Engineer: The starting design is a 64-residue minibinder, and its target is an antibiotic biosynthesis monooxygenase family protein from Pseudomonadota, or possibly one domain of it.

The target sequence is: MIYEIAVLPVHKDKISEFRQAFGDVVPLLTRAGGYRGHVLAKGIETPEIFNLIVQWRSLDDHTPGFEASDDHARFMSGIQEYFSGEPTVYHLEGDNTGWRDYRRGKSGATVLRAHDGEGSANSNAGFL

The starting binder is: MSAFKRTVLEELDRFGPPFAQYAARYLRALVLAGKLTEEEAEEIIDAPERRDNPRFREAWREER

Predicted structure:
Amino acid sequence: MIYEIAVLPVHKDKISEFRQAFGDVVPLLTRAGGYRGHVLAKGIETPEIFNLIVQWRSLDDHTPGFEASDDHARFMSGIQEYFSGEPTVYHLEGDNTGWRDYRRGKSGATVLRAHDGEGSANSNAGFL
Amino acid sequence: MSAFKRTVLEELDRFGPPFAQYAARYLRALVLAGKLTEEEAEEIIDAPERRDNPRFREAWREER
Repeated sequence: MIYEIAVLPVHKDKISEFRQAFGDVVPLLTRAGGYRGHVLAKGIETPEIFNLIVQWRSLDDHTPGFEASDDHARFMSGIQEYFSGEPTVYHLEGDNTGWRDYRRGKSGATVLRAHDGEGSANSNAGFL
Repeated sequence: MSAFKRTVLEELDRFGPPFAQYAARYLRALVLAGKLTEEEAEEIIDAPERRDNPRFREAWREER
């Protein structure tokens, strides 16, 4: 599994506008071949610095795949005016070794995936 | 110059000098996808509009 990390410095007075603009162009990202999911994370210590975290099936799906596409150019043109400096992009290869899928736990996934172990002591599974 | 190269130039003009790393990544992705040659990408990086900003050439080397 490949993770793209894009560090996006945003003008401090344009944070709300950036979040709206990102929402407008996000379908261009989510329809990309090999796209698996994303989080747009606003910094807590530095609220003007966002981290866009994208999970890709493979590195090639992001670069050159998405990055060379017309959709990527349109995606960037919708948000780049809000950047206060250059984005930094890098990639990680990793496994999901500790994350829970809370959405699947609510939508009928097995209780075991929503909780650590399927013991009789964990009777609240499926309601959180 | 092909219509596609003109489109690439228009996108780079919109980014300006502070976003040299993005331009280099974009051009590198286009070369890897077979949409530009290395020589065409270098012509774009070295264009007169960008010649006085060393960050474009530096970013191009970093993204190879």

How does it sit on the target?

Analyst: The prediction cannot place it reliably, so there are no starting contacts to describe. Every structure here, and every verdict on whether a mutation helps, hurts or leaves binding alone, comes from computation rather than measurement.

Engineer: What does Q21E do, in the binder's second helix?

Analyst: The calculation shows no real preference. Glutamate adds a negative charge at nearly the same size as glutamine, but the binder's placement is uncertain with either. The starting design stays.

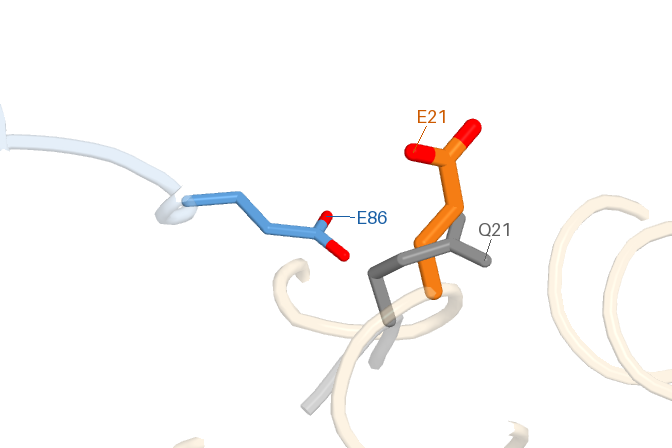
Q21E is shown near the target's Glu86, with the old side chain in gray, the new one in orange and target residues in blue. Only one of the repeated predictions is pictured each time, with dashes for its possible hydrogen bonds; the discussion ignores those that don't recur across predictions.

Engineer: And R55K, in the fourth helix?

Analyst: It performs about the same in silico. Lysine preserves the positive charge of arginine, and the binder still has no settled position, so the mutation is not kept.

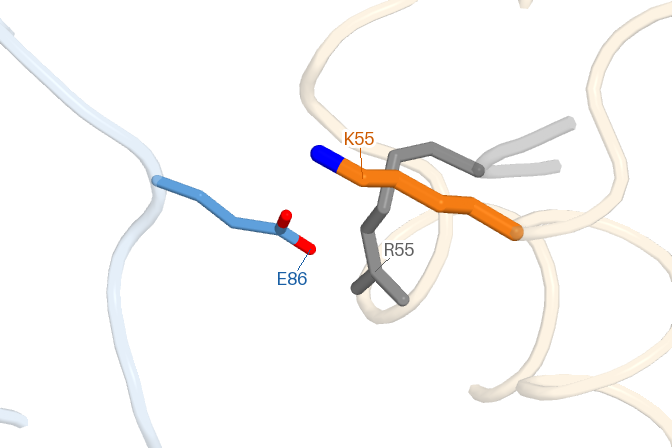
R55K is shown with the target's Glu86.

Engineer: Back in the second helix, how does A29M fare?

Analyst: This candidate is disfavored by the calculation. A methyl group gives way to a long, flexible side chain. The position may have little room, but neither version docks convincingly enough to show that. Ala29 stays.

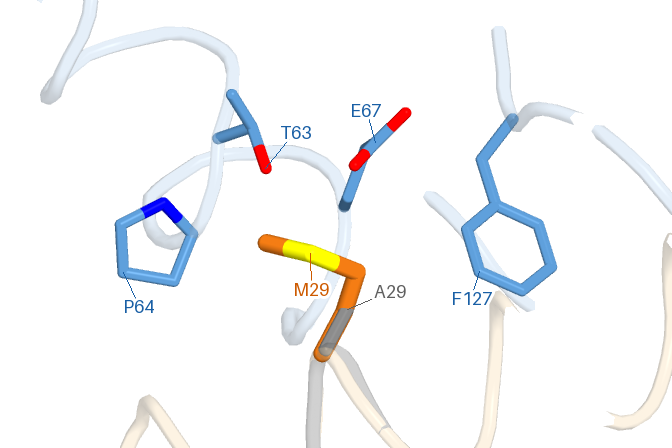
A29M is shown with the target's Thr63, Pro64, Glu67 and Phe127, the old binder overlaid on the new pose.

Engineer: What about F15M, in the first helix?

Analyst: Predicted affinity is essentially unchanged. Methionine is hydrophobic like phenylalanine, though more flexible, and neither gives a dependable binding mode. We keep the starting design.

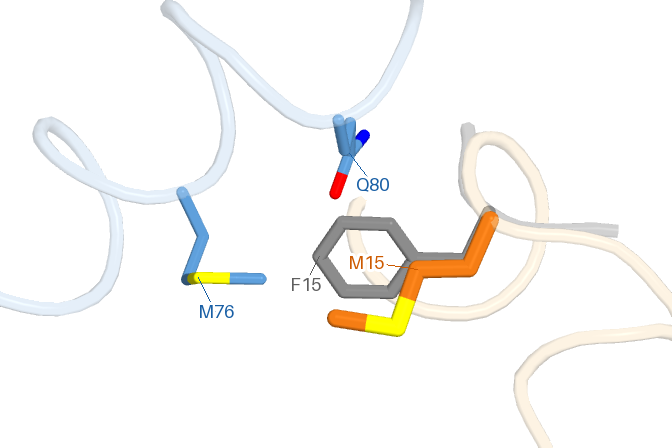
F15M is shown beside the target's Met76 and Gln80.

Engineer: Suppose the second helix carries R25Q.

Analyst: That is expected to reduce affinity, so Arg25 remains. Glutamine is shorter and uncharged, which suggests that reach or positive charge matters here. With the placement unresolved before and after, I cannot point to a lost contact.

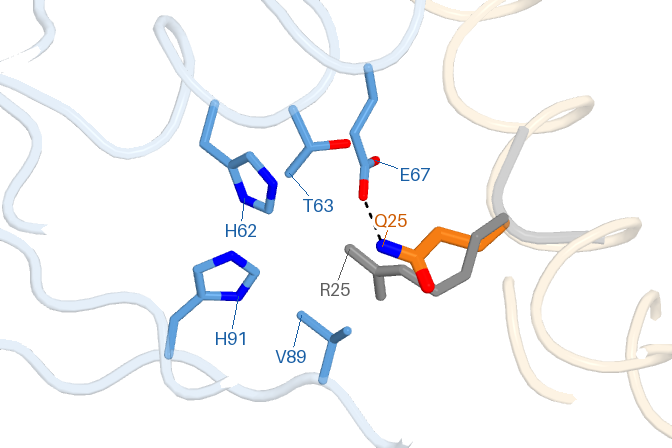
R25Q is shown among the target's His62, Thr63, Glu67, Val89 and His91.

Engineer: How does A29L compare with the start?

Analyst: It underperforms in silico and is dropped. Leucine suits helices well, but like methionine it is much bulkier than alanine. Size is a plausible common cause, though again there is no trustworthy interface to inspect.

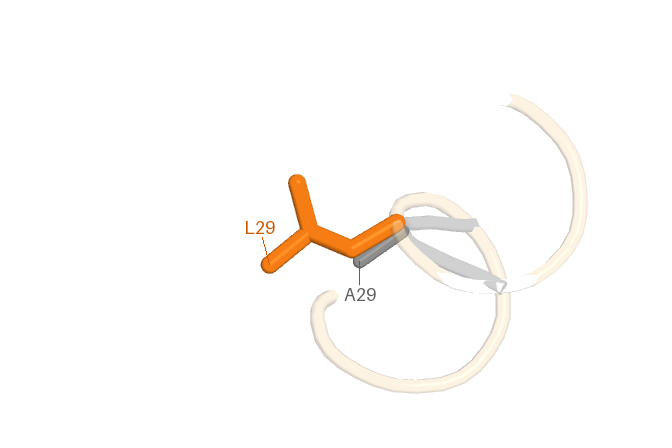
A29L is shown with the old binder overlaid on the new pose and no target residue near enough to draw.

Engineer: And F15L?

Analyst: The calculation rates it level with the start, which we retain. Replacing the aromatic ring with a smaller, branched side chain leaves the binder's position as uncertain as before.

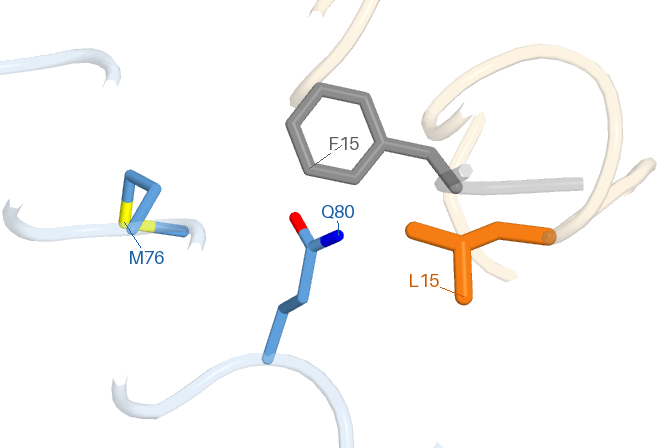
F15L is shown with the target's Met76 and Gln80.

Engineer: What happens with A20P, at the beginning of the second helix?

Analyst: It outperforms the start in silico and becomes the best design so far. The binder now has a definable position, with Pro20 just grazing the target's Glu86. So faint a contact hardly explains the gain. Proline restricts the backbone and is well tolerated in a helix's first turn, so it may steady the junction with the preceding loop.

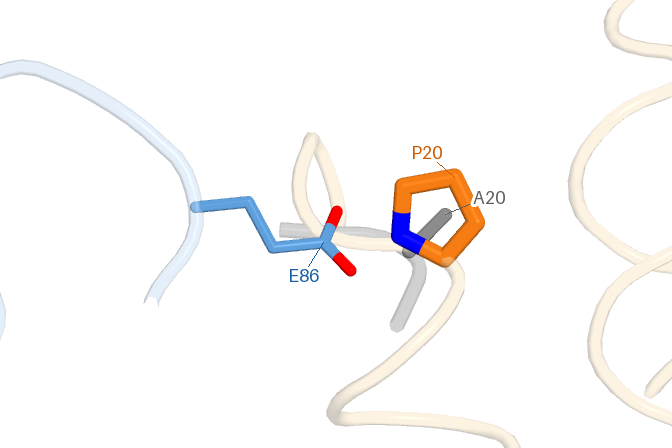
A20P is shown next to the target's Glu86.

Engineer: With Pro20 in place, what does K35E do in the loop after that helix?

Analyst: Affinity is expected to fall. The binder's Lys35 hydrogen-bonds to the backbone of the target's Ala68, and with glutamate the whole placement becomes doubtful again. Lysine can donate a hydrogen bond to a carbonyl oxygen, while a charged glutamate cannot, which probably accounts for the loss. Lys35 stays.

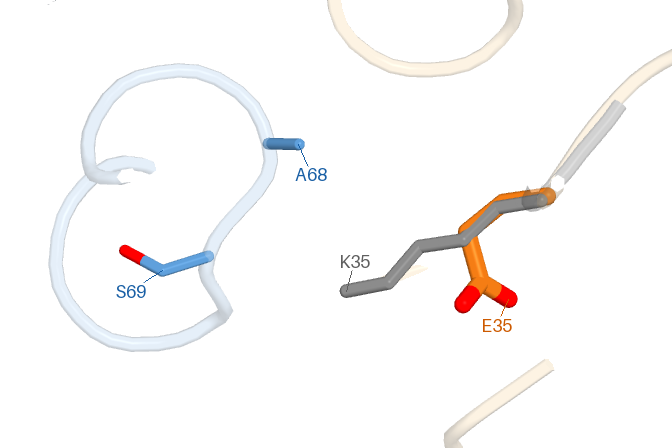
K35E is shown with the target's Ala68 and Ser69.

Engineer: What about Y26R, in the middle of the second helix?

Analyst: The calculation strongly favors it, making A20P/Y26R the best design so far. The binder's Tyr26 only brushes the target's Glu67, whereas Arg26 hydrogen-bonds to the backbone of Glu67, Ala68 and Ser69. There a target helix ends in a loop, an arrangement that typically leaves carbonyl oxygens exposed. Arginine's positive charge and multiple donors seem well matched to them. The binder's Phe19 also gains contact with the target's Pro87.

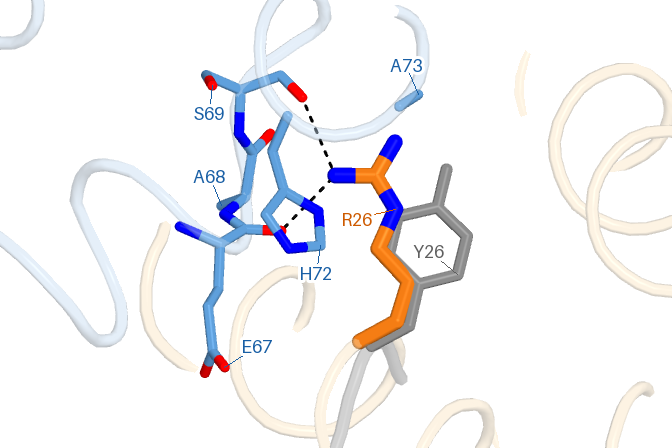
Y26R is shown with the target's Glu67, Ala68, Ser69, His72 and Ala73.

Engineer: How about P18R, in the loop between the first two helices?

Analyst: It is expected to enhance affinity, and it joins the best design so far. The binder's Pro18 has no consistent partner, while Arg18 lightly contacts the target's Phe83 and Glu86. Nearby, the binder's Pro20 now rests against Glu86, and its Phe19 leaves the target's Gly85. A positive charge near that glutamate may help, as may a loop freer to adjust, but these light contacts do not settle the cause.

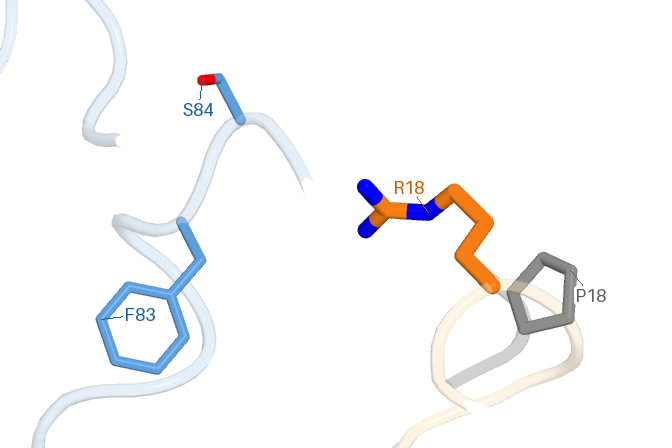
P18R is shown beside the target's Phe83 and Ser84.

Engineer: What does F15L do on this background?

Analyst: Here it outperforms the best design so far in silico and is carried forward. The binder's Phe15 lies against the target's Met76 and Gln80. Leu15 keeps only Gln80, and the binder's Phe19 takes up the contact with Met76. The smaller side chain may be making room for its neighbor. The same mutation is neutral in the starting design, so its benefit seems to depend on an interface already being in place.

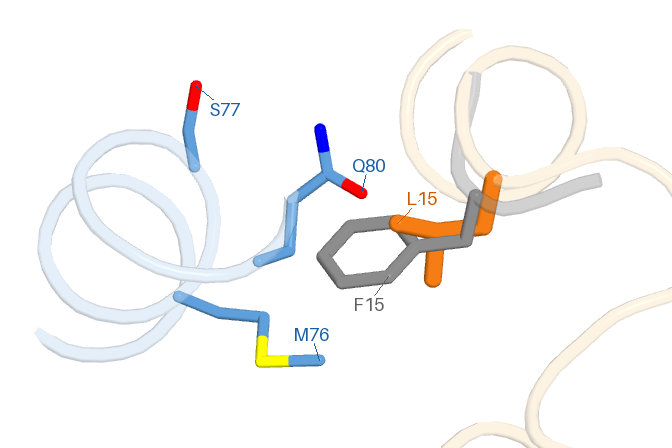
F15L is shown with the target's Met76, Ser77 and Gln80.

Engineer: And L30V, further along the second helix?

Analyst: It underperforms by a wide margin in silico, so Leu30 stays. Both side chains touch the target's Ala68, but with valine the binder's Phe19 loses Met76. Valine is shorter and branches close to the backbone, which suits helices less well. It may shift the helix enough to disturb the far end of the interface.

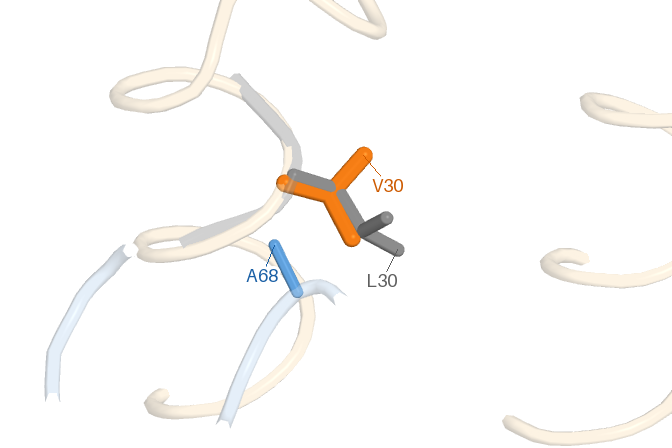
L30V is shown against the target's Ala68.

Engineer: What about Y22F, which removes only a hydroxyl group?

Analyst: A large drop in affinity is predicted, and Tyr22 is retained. Either ring sits against the target's His72 and Met76, and the backbone hydrogen bond to Glu86 survives. The differences lie elsewhere. The binder's Leu15 loses Gln80, its Phe19 trades Met76 for Gly85, and its Arg26 gains contact with Ala68. I infer that the hydroxyl helps hold the arrangement together, although no specific partner for it is evident.

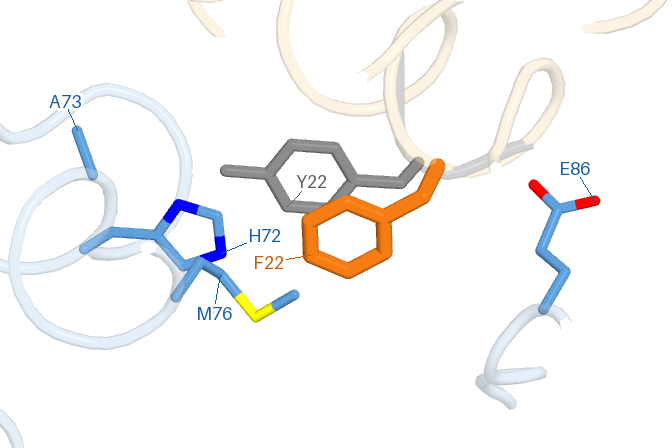
Y22F is shown with the target's His72, Ala73, Met76 and Glu86.

Engineer: How does A33K do, at the end of that helix?

Analyst: It is heavily disfavored by the calculation and is not kept. The binder's Ala33 only skims the target's Pro64 and Ala68, while lysine presses against both. Added contact is therefore no guarantee of improvement. A long, charged side chain may crowd this small nonpolar patch, or shed water there without finding a compensating partner.

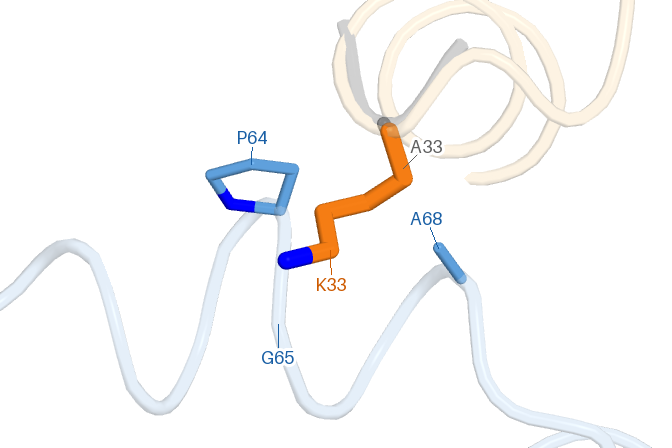
A33K is shown near the target's Pro64, Gly65 and Ala68.

Engineer: And A29Q?

Analyst: That is expected to reduce affinity sharply, so alanine stays. The binder's Ala29 nestles against the target's Pro64, Glu67 and Ala68, and with glutamine the binder can no longer be placed reliably. Methionine and leucine are also disfavored here, on the starting background. Since polar and nonpolar replacements both do worse, lack of space is the likeliest explanation.

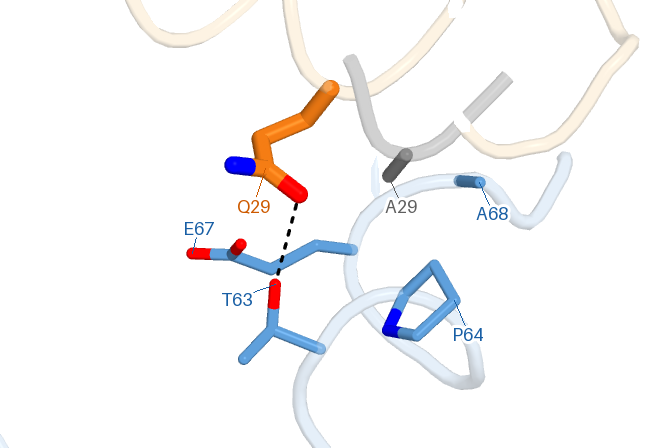
A29Q is shown with the target's Thr63, Pro64, Glu67 and Ala68.

Engineer: Which design comes out best overall?

Analyst: F15L/P18R/A20P/Y26R, which far outperforms the start in silico and has a confidently predicted interface. Whether it really binds is unknown.

Its sequence is: MSAFKRTVLEELDRLGPRFPQYAARRLRALVLAGKLTEEEAEEIIDAPERRDNPRFREAWREER

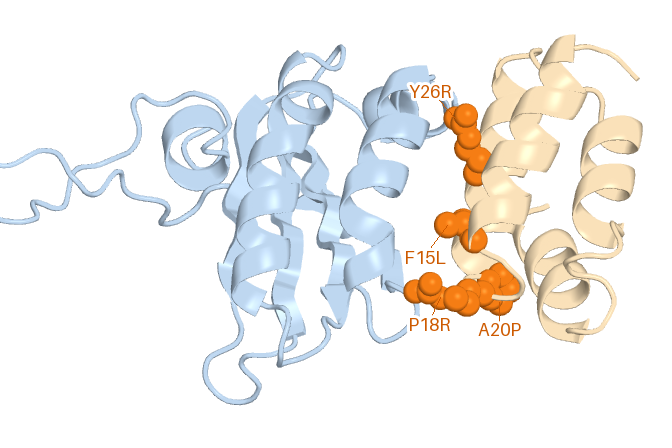
The final complex is shown with the target in pale blue, the binder in pale orange and the side chains that differ from the start as orange spheres.

Engineer: So what does this target want from a binder?

Analyst: The predictions favor a helix laid across the target's Pro64 to Met76 region, with the preceding loop reaching toward Phe83 to Pro87. The polar anchors are positively charged. The binder's Arg26 bonds to the backbone of Glu67, Ala68 and Ser69, and its Lys35 to that of Ala68. In the final model, its Arg25 forms a salt bridge with Glu67 and touches Val89, while its Arg18 hydrogen-bonds to Gln80 and the backbone of Phe83.

Aromatic rings cover the target's Met76. The binder's Phe19 also reaches Phe83, Glu86 and Pro87, and its Tyr22 reaches His72. At the start of the helix, Pro20 rests on the target's Glu86, which also hydrogen-bonds with the binder's residues 21 and 22 through backbone interactions. The predictions prefer leucine at binder position 15, against Gln80, and at 30, against Ala68. The binder's Glu11 and Leu32 add contacts with Ala73 and Pro64, though neither is varied here.

As for what to avoid, the calculation disfavors enlarging the binder's Ala29 or putting lysine at 33, where the helix approaches the target closely. It also disfavors removing the charge at 25, reversing it at 35, and even the modest-looking changes of Tyr22 to phenylalanine and Leu30 to valine.